Mutating a nanobody against NADH:ubiquinone oxidoreductase

Target, NADH:ubiquinone oxidoreductase from Pseudomonadaceae (possibly one domain): MRTIRYALILVPFFLLANNPAFAGACLIESDDDQLPIRLCQQNMTIPDNLFHDSFCQPQIPERSFSITEVESCPAGAYGVCVGARTEGVGYQQSIYYYSDADDAKYLQVYCEDVSDGEWQVPAQ

Starting nanobody, numbered sequentially along the chain: QVQLVESGGGLVQPGGRLRLSCAASGFPYDPYIIQWYRQSPGTERELVAAINRDGTVLDYGDSVKGRFTISRDNAKTTVYLEMNSLKPEDTATYYCSALYEGLFYWGRGTQVTVSS

Predicted structure:
Amino acid sequence: MRTIRYALILVPFFLLANNPAFAGACLIESDDDQLPIRLCQQNMTIPDNLFHDSFCQPQIPERSFSITEVESCPAGAYGVCVGARTEGVGYQQSIYYYSDADDAKYLQVYCEDVSDGEWQVPAQ
Amino acid sequence: QVQLVESGGGLVQPGGRLRLSCAASGFPYDPYIIQWYRQSPGTERELVAAINRDGTVLDYGDSVKGRFTISRDNAKTTVYLEMNSLKPEDTATYYCSALYEGLFYWGRGTQVTVSS
């Protein structure tokens, strides 16, 4: 029981961090097949109401978005900005990118130089 | 309220020149990267040029290197594309794009046609 307790508590720290009691991420997809957008914002430190009301709200002129609340971002991202910060506030999230893989080099620079995040290419 | 407006497109003969402008407004902070892309009917979009907030040129597309120059005027929040030695293959809709808060924002595009 003690060994199982340590294994469950210590080992699943990542699972607890990746599975909060609330919806922990938002999947953002555009309706436009000409310039598709597909990304996912995984909450790390943002209060839940603020995350959903302010961070999961993309604004692109003349486009509509589907915003889907999920517990964690789906597999298949070509790049992830881990721990991205918004300028002027200390809140952090991870941003998973699925569309327009040619943008990866610019997203990496933005992630590291502006957001103070870490760019990672997921193993797949 | 975020807006990108391209201008300066038109019809030009081979060997000619054009200057495109991208005016950015409604951004609380200057976008970190502003880019030009182009797309012809039936093709994928192609990167033309990219410039960061401090005016450092990040990239040129291989097909435009040495002929096109990107520059940025942050006082006017405007990015320019000087296009020289234009070829028929440069015919496309040119889009301005800005990277802001981890998202790319796009204008409606301006048409460039290079023809005799």

All structures and binding effects here are computed predictions, not measurements.

1. For the Y32T (CDR1) and L103W (CDR3) variant, binding to the target probably deteriorates. Neither it nor the starting design docks convincingly, so contacts cannot explain the difference. The starting design remains the parent.

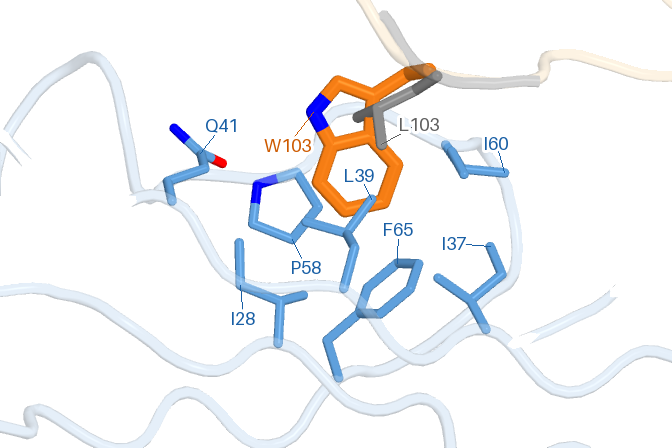
L103W near target I37, L39 and I60, with old side chains gray, new ones orange and target residues blue. Throughout, dashed lines are the polar contacts of just the one model drawn; the text follows the consensus of the predictions, so the two can differ.

2. In the Q35R (CDR1) and L103F variant, predicted recognition is greatly improved, and a well-defined pose appears. R35 forms a salt bridge with target D103 and rests against target Y106, both helical. F103 lies on target strand residues I37 and L39 and loop residues P58 and I60. Charge pairing and hydrophobic burial plausibly both help. This variant becomes the parent.

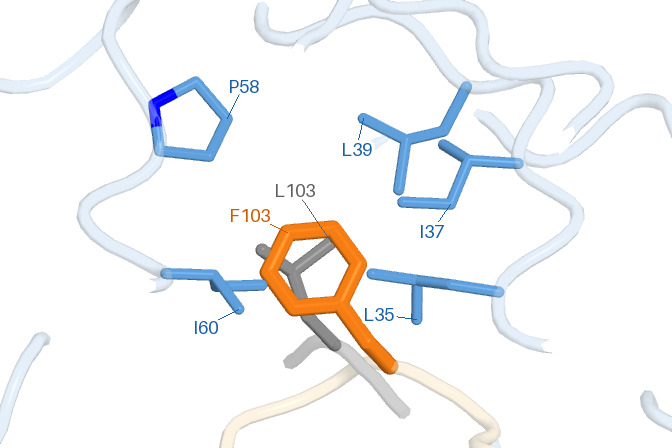
L103F with target I37, L39, P58 and I60.

3. Predicted consequence of Y32F: strengthened binding. The ring keeps its place against target V109, Y110 and V114 but gives up a hydrogen bond to target D113, and binder R45 loses its salt bridge to target D100. This largely nonpolar patch apparently prefers a ring without the hydroxyl. F32 is kept.

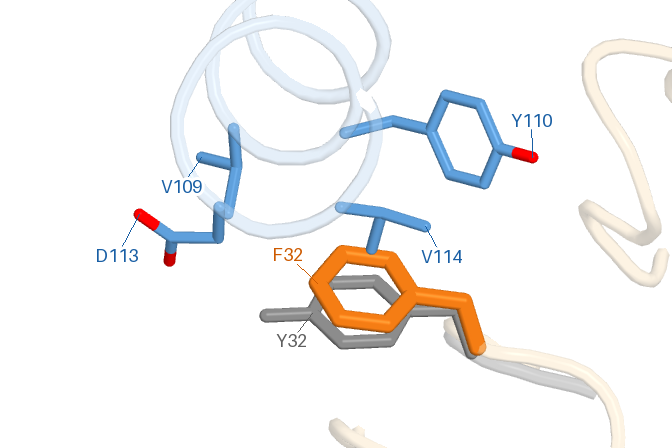
Y32F with target V109, Y110, D113 and V114.

4. Owing to R35E and D59Q (CDR2), the modelled complex weakens sharply and has no reliable pose. In the parent, R35 pairs with target D103, while D59 pairs with target K105 and hydrogen-bonds to target Y106. Reversing one charge and neutralizing the other likely breaks both salt bridges. The parent stays.

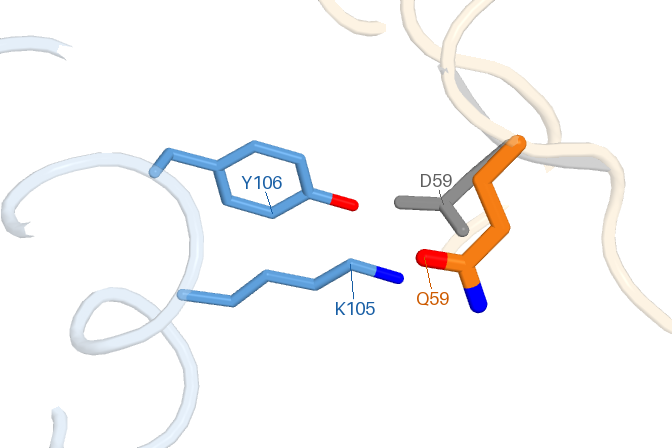
D59Q laid onto the parent's pose, with target K105 and Y106.

5. For the G102I and F104Y variant, both in CDR3, binding probably deteriorates severely. The parent's G102 backbone hydrogen-bonds to target Y110, and F104 sits against target D103 and L107. A branched side chain or an added hydroxyl may fit poorly, but the variant has no dependable pose to inspect and is dropped.

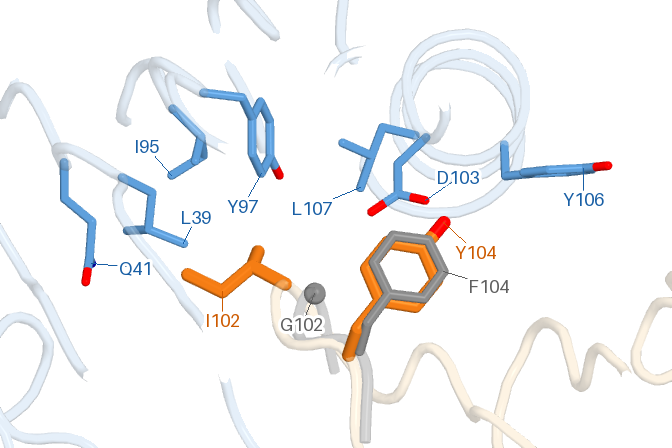
F104Y and G102I near target L39, Q41, D103 and L107.

6. In the L99Y (CDR3) and F104K variant, predicted recognition is far poorer than in the parent, again without a credible pose. L99 normally contacts target Y110. Tyrosine adds bulk there, and lysine puts a charge where a ring met target L107; either could be responsible. Neither is kept.

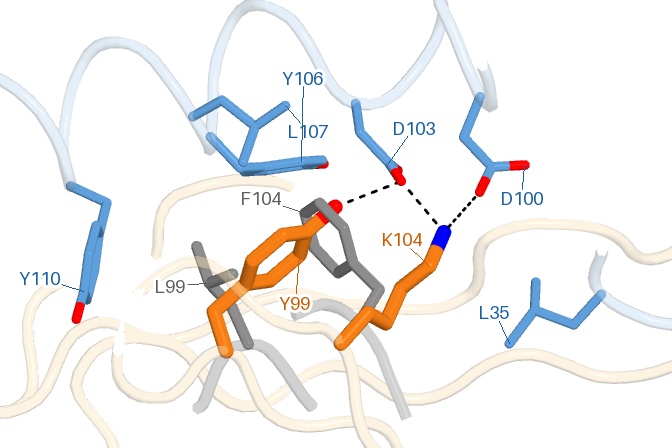
F104K and L99Y near target D103, L107 and Y110.

7. Predicted consequence of G55N and L58F, both in CDR2: strengthened binding. Position 55 makes no lasting contact either way. L58 reached only target Y106, whereas F58 also covers target K105 and V109. Binder L99 gains contact with target Y106, while D59 loses its hydrogen bond to it. Broader coverage of the helix is the likelier cause, and both mutations carry forward.

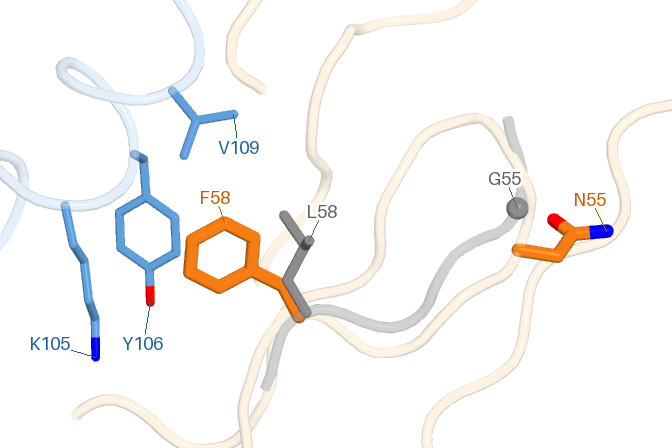
L58F and G55N, with target K105, Y106 and V109.

8. Owing to the reversions R35Q and F103L, the modelled complex weakens greatly. Q35 loses the salt bridge and only grazes target Y106; L103 holds target L39 but not I37 or I60. The binder shifts, and its Y105 and W106 release target L35 and Q34. New salt bridges from binder R45 to target D100 and D103 evidently do not compensate. The parent stays.

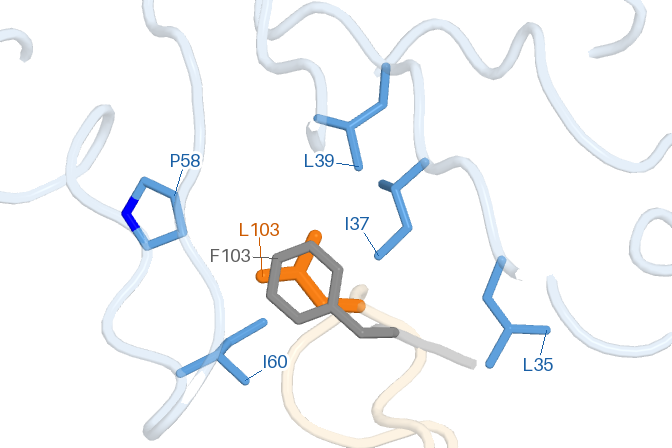
F103L with target I37, L39, P58 and I60.

9. For the F32R and F104M variant, binding probably deteriorates severely, and no clear pose remains. Arginine brings charge to the patch of target V109, Y110 and V114, while methionine replaces the flat ring against target D103, Y106 and L107. Either could undermine packing on the helix, and both are discarded.

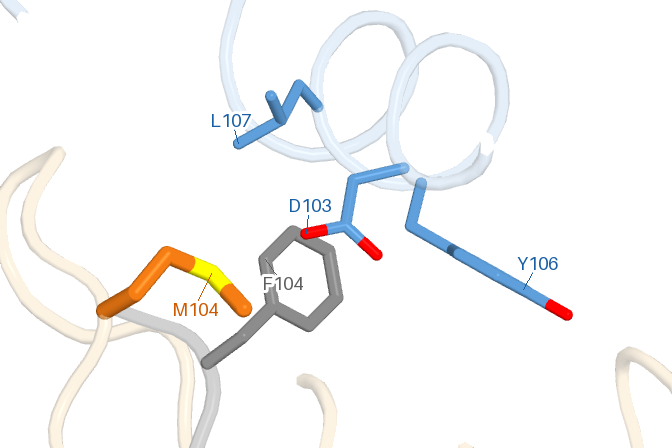
F104M with target D103, Y106 and L107.

10. In the D59Q and F104L variant, predicted recognition is far poorer, with no settled pose. Glutamine cannot form the salt bridge to target K105, and leucine offers target Y106 and L107 less surface. Every replacement of F104 so far accompanies a lost pose, though none is tested alone. The parent stays.

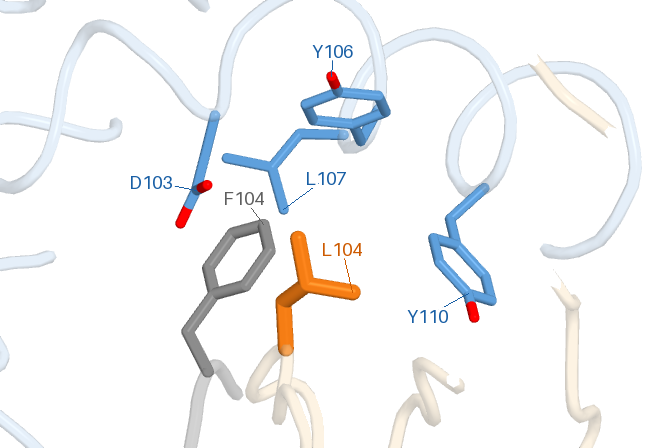
F104L with target D103, Y106, L107 and Y110.

11. Predicted consequence of A50V (CDR2) and E101V (CDR3): greatly weakened binding. V50 still meets target Y106, and the V101 backbone hydrogen-bonds to target Y110, which E101 only brushed. However, the pose moves: R35 loses its packing on target Y106, and F58 leaves target K105 and V109. Extra bulk at 50 may displace the helix. The variant is dropped.

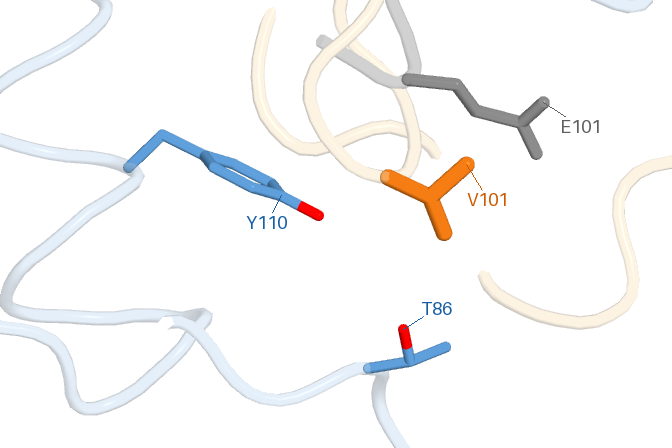
E101V with target T86 and Y110.

12. With D30N in CDR1, the modelled complex stays about as strong as before. Neither side chain engages the target consistently, so this charge seems dispensable. The parent keeps D30.

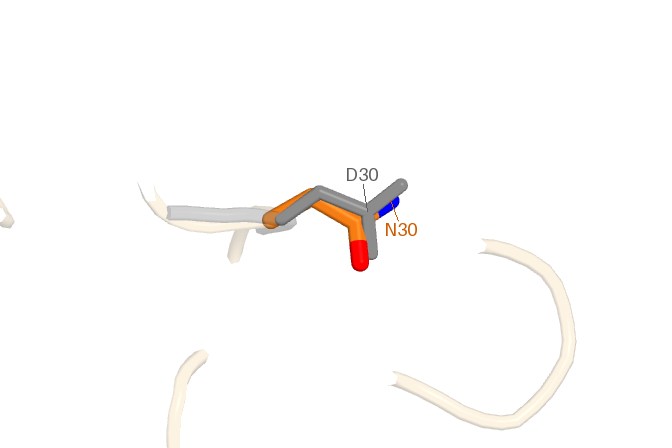
D30N, with no target residue close enough to draw.

13. For the R53N variant in CDR2, binding probably persists essentially unchanged. Neither residue holds a stable contact, and the return of the salt bridge from binder R45 to target D100 brings no evident benefit. The parent keeps R53.

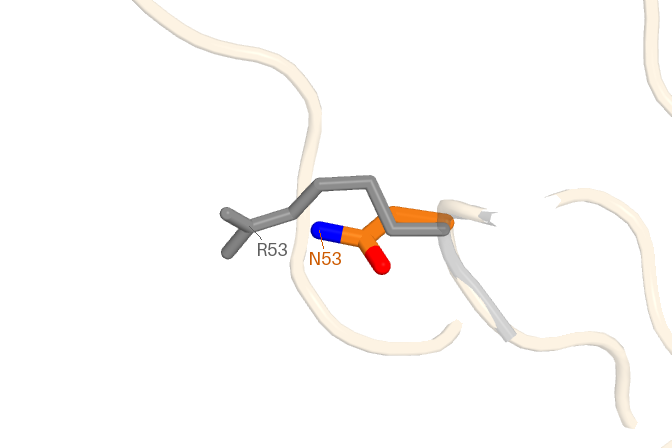
R53N, with no target residue near enough to show.

14. In the R35Q and F58L variant, predicted recognition is far poorer. Both new residues touch target Y106, but the salt bridge to target D103 and the packing on target K105 and V109 disappear. The binder repositions, gaining polar contacts that include Y37 to target D103, while L99 and F104 leave target Y106. These gains seem a poor exchange, and the parent stays.

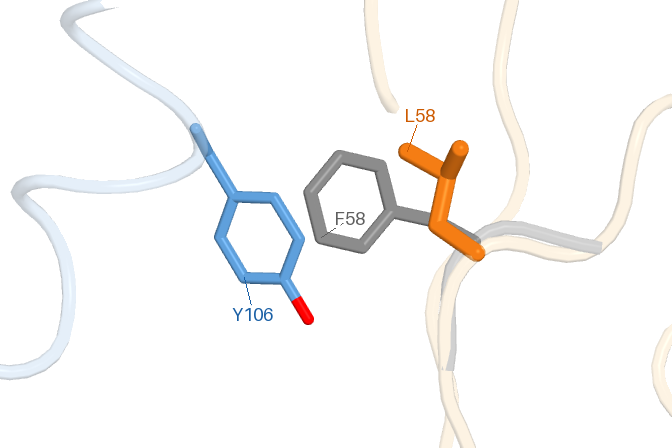
F58L with target Y106, the parent laid onto the new pose.

15. Predicted consequence of F58L and Y105T (CDR3): greatly weakened binding. L58 again reaches only target Y106, which trades contact with binder L99 for a hydrogen bond from D59. Y105 packed against target L35, whereas the short T105 merely skims target Q34 and L35. Losing aromatic surface at both sites likely costs packing. Neither mutation is kept.

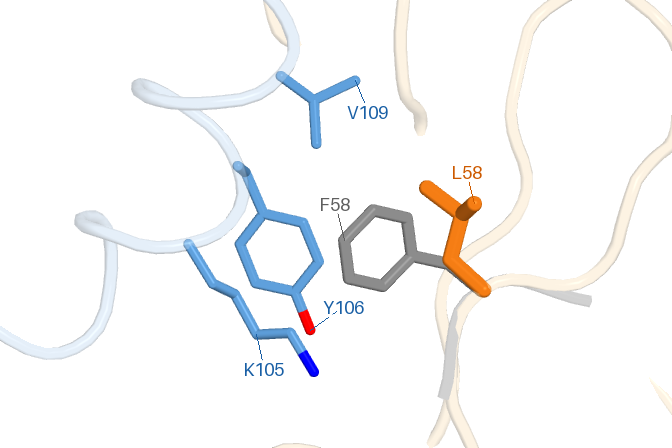
F58L with target K105, Y106 and V109.

16. Owing to I33V (CDR1), E101Q and G102R, the modelled complex strengthens. V33 retains contact with target Y106, and Q101, like E101, scarcely reaches target Y110. R102 trades glycine's backbone hydrogen bond to target Y110 for packing on target L39 and a hydrogen bond to target Q41, while L99 gains target L107. Arginine's reach to the strand may help, but its effect is not isolated. All three enter the parent.

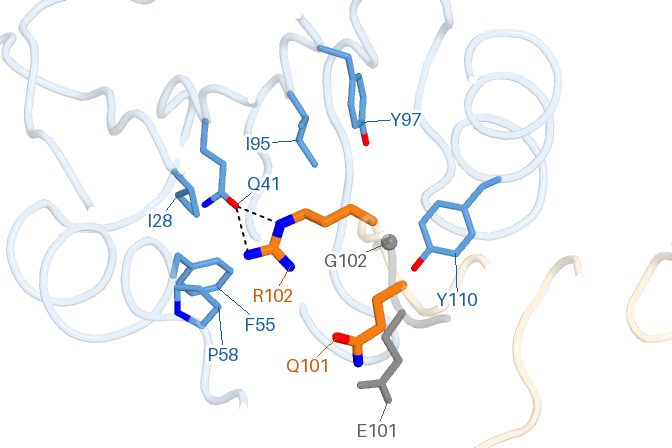
G102R and E101Q near target Q41, I95, Y97 and Y110.

17. For the F58Y, D59A and F103Y variant, binding probably deteriorates. Y58 loses contact with target K105, and A59 cannot form the salt bridge to it. Y103 keeps target I37, L39 and I60 but loses P58, while R102 exchanges its bond to target Q41 for packing on target I95. Releasing target K105 and adding hydroxyls at nonpolar contacts may both matter. The parent stays.

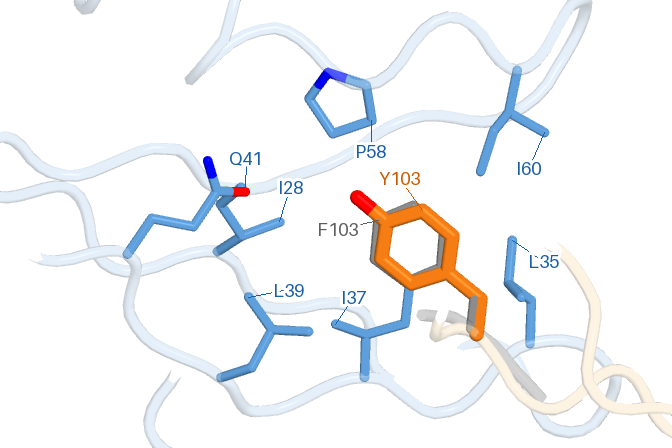
F103Y with target I37, L39, P58 and I60.

18. In the R102G and F103I variant, predicted recognition is far poorer. G102 recovers the backbone bond to target Y110 but abandons target L39 and Q41. I103 only brushes target L35, I37, L39 and I60, suggesting that hydrophobicity without the ring's reach is insufficient. Both are discarded.

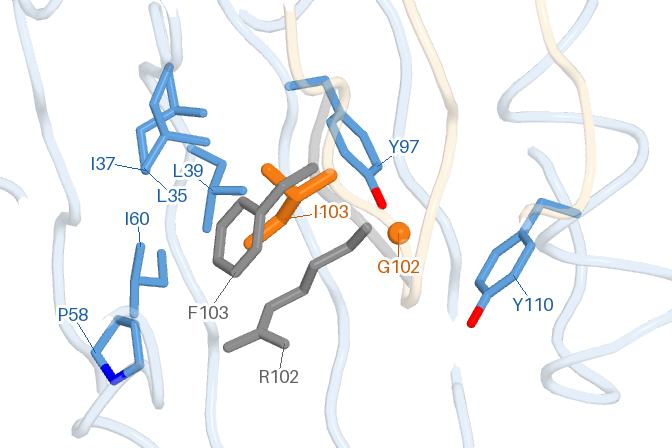
R102G and F103I with target I37, L39, I60 and Y110.

19. Predicted consequence of R53S and L99Y: greatly weakened binding. Position 53 remains uninvolved. Y99 keeps target L107 and Y110 but loses target Y106; F58 also leaves target K105, and R102 swaps packing on target L39 for a hydrogen bond to the target F55 backbone. Since step 13 tolerates a change at 53, an oversized Y99 is the likelier cause. The parent stays.

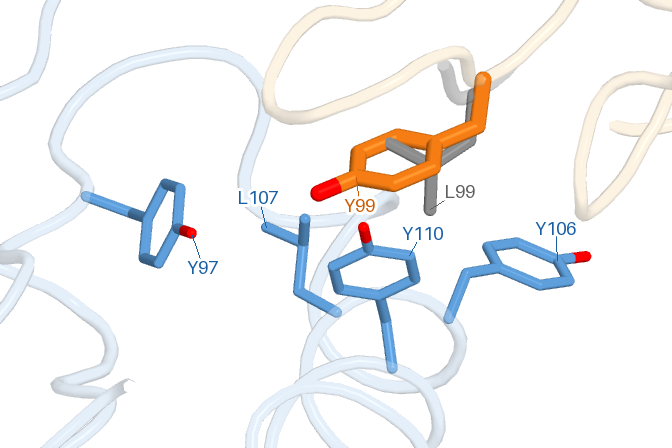
L99Y with target Y106, L107 and Y110.

The best design comes from step 16 and carries Y32F, I33V, Q35R, G55N, L58F, E101Q, G102R and L103F. It has a confidently modelled interface and is predicted to bind far better than the start.

Final sequence: QVQLVESGGGLVQPGGRLRLSCAASGFPYDPFVIRWYRQSPGTERELVAAINRDNTVFDYGDSVKGRFTISRDNAKTTVYLEMNSLKPEDTATYYCSALYQRFFYWGRGTQVTVSS

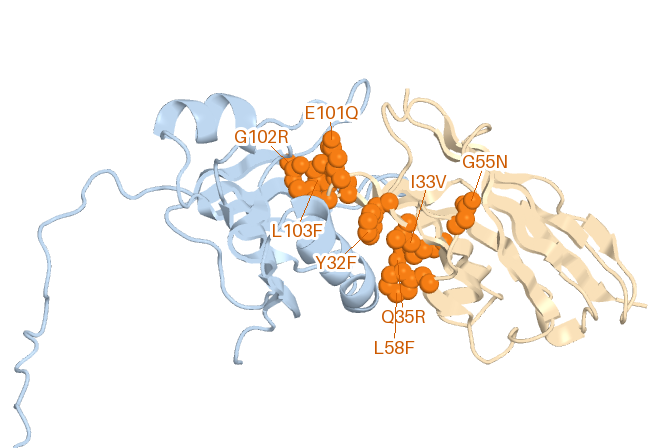
The final complex, target pale blue and binder pale orange, with side chains changed from the start as orange spheres.

The predictions favor a binder that covers the target helix around Y106 with nonpolar side chains: phenylalanine at 32, 58 and 104, leucine at 99, and compact residues at 33 and 50. Binder R35 and D59 supply the charges that complement target D103 and K105.

On the neighboring strands and loops, they favor F103 against target I37, L39, P58 and I60, and R102 reaching target L39 and Q41. Binder Y105 covers target L35, while framework W106 and R108 hydrogen-bond to target Q34.

Binder positions 30 and 53 tolerate asparagine. The predictions disfavor removing the paired charges, replacing interface rings with aliphatic or charged side chains, adding hydroxyls to the phenylalanines, and enlarging 50 or 99. Most of these preferences rest on combined mutations; only Y32F shows a predicted gain on its own.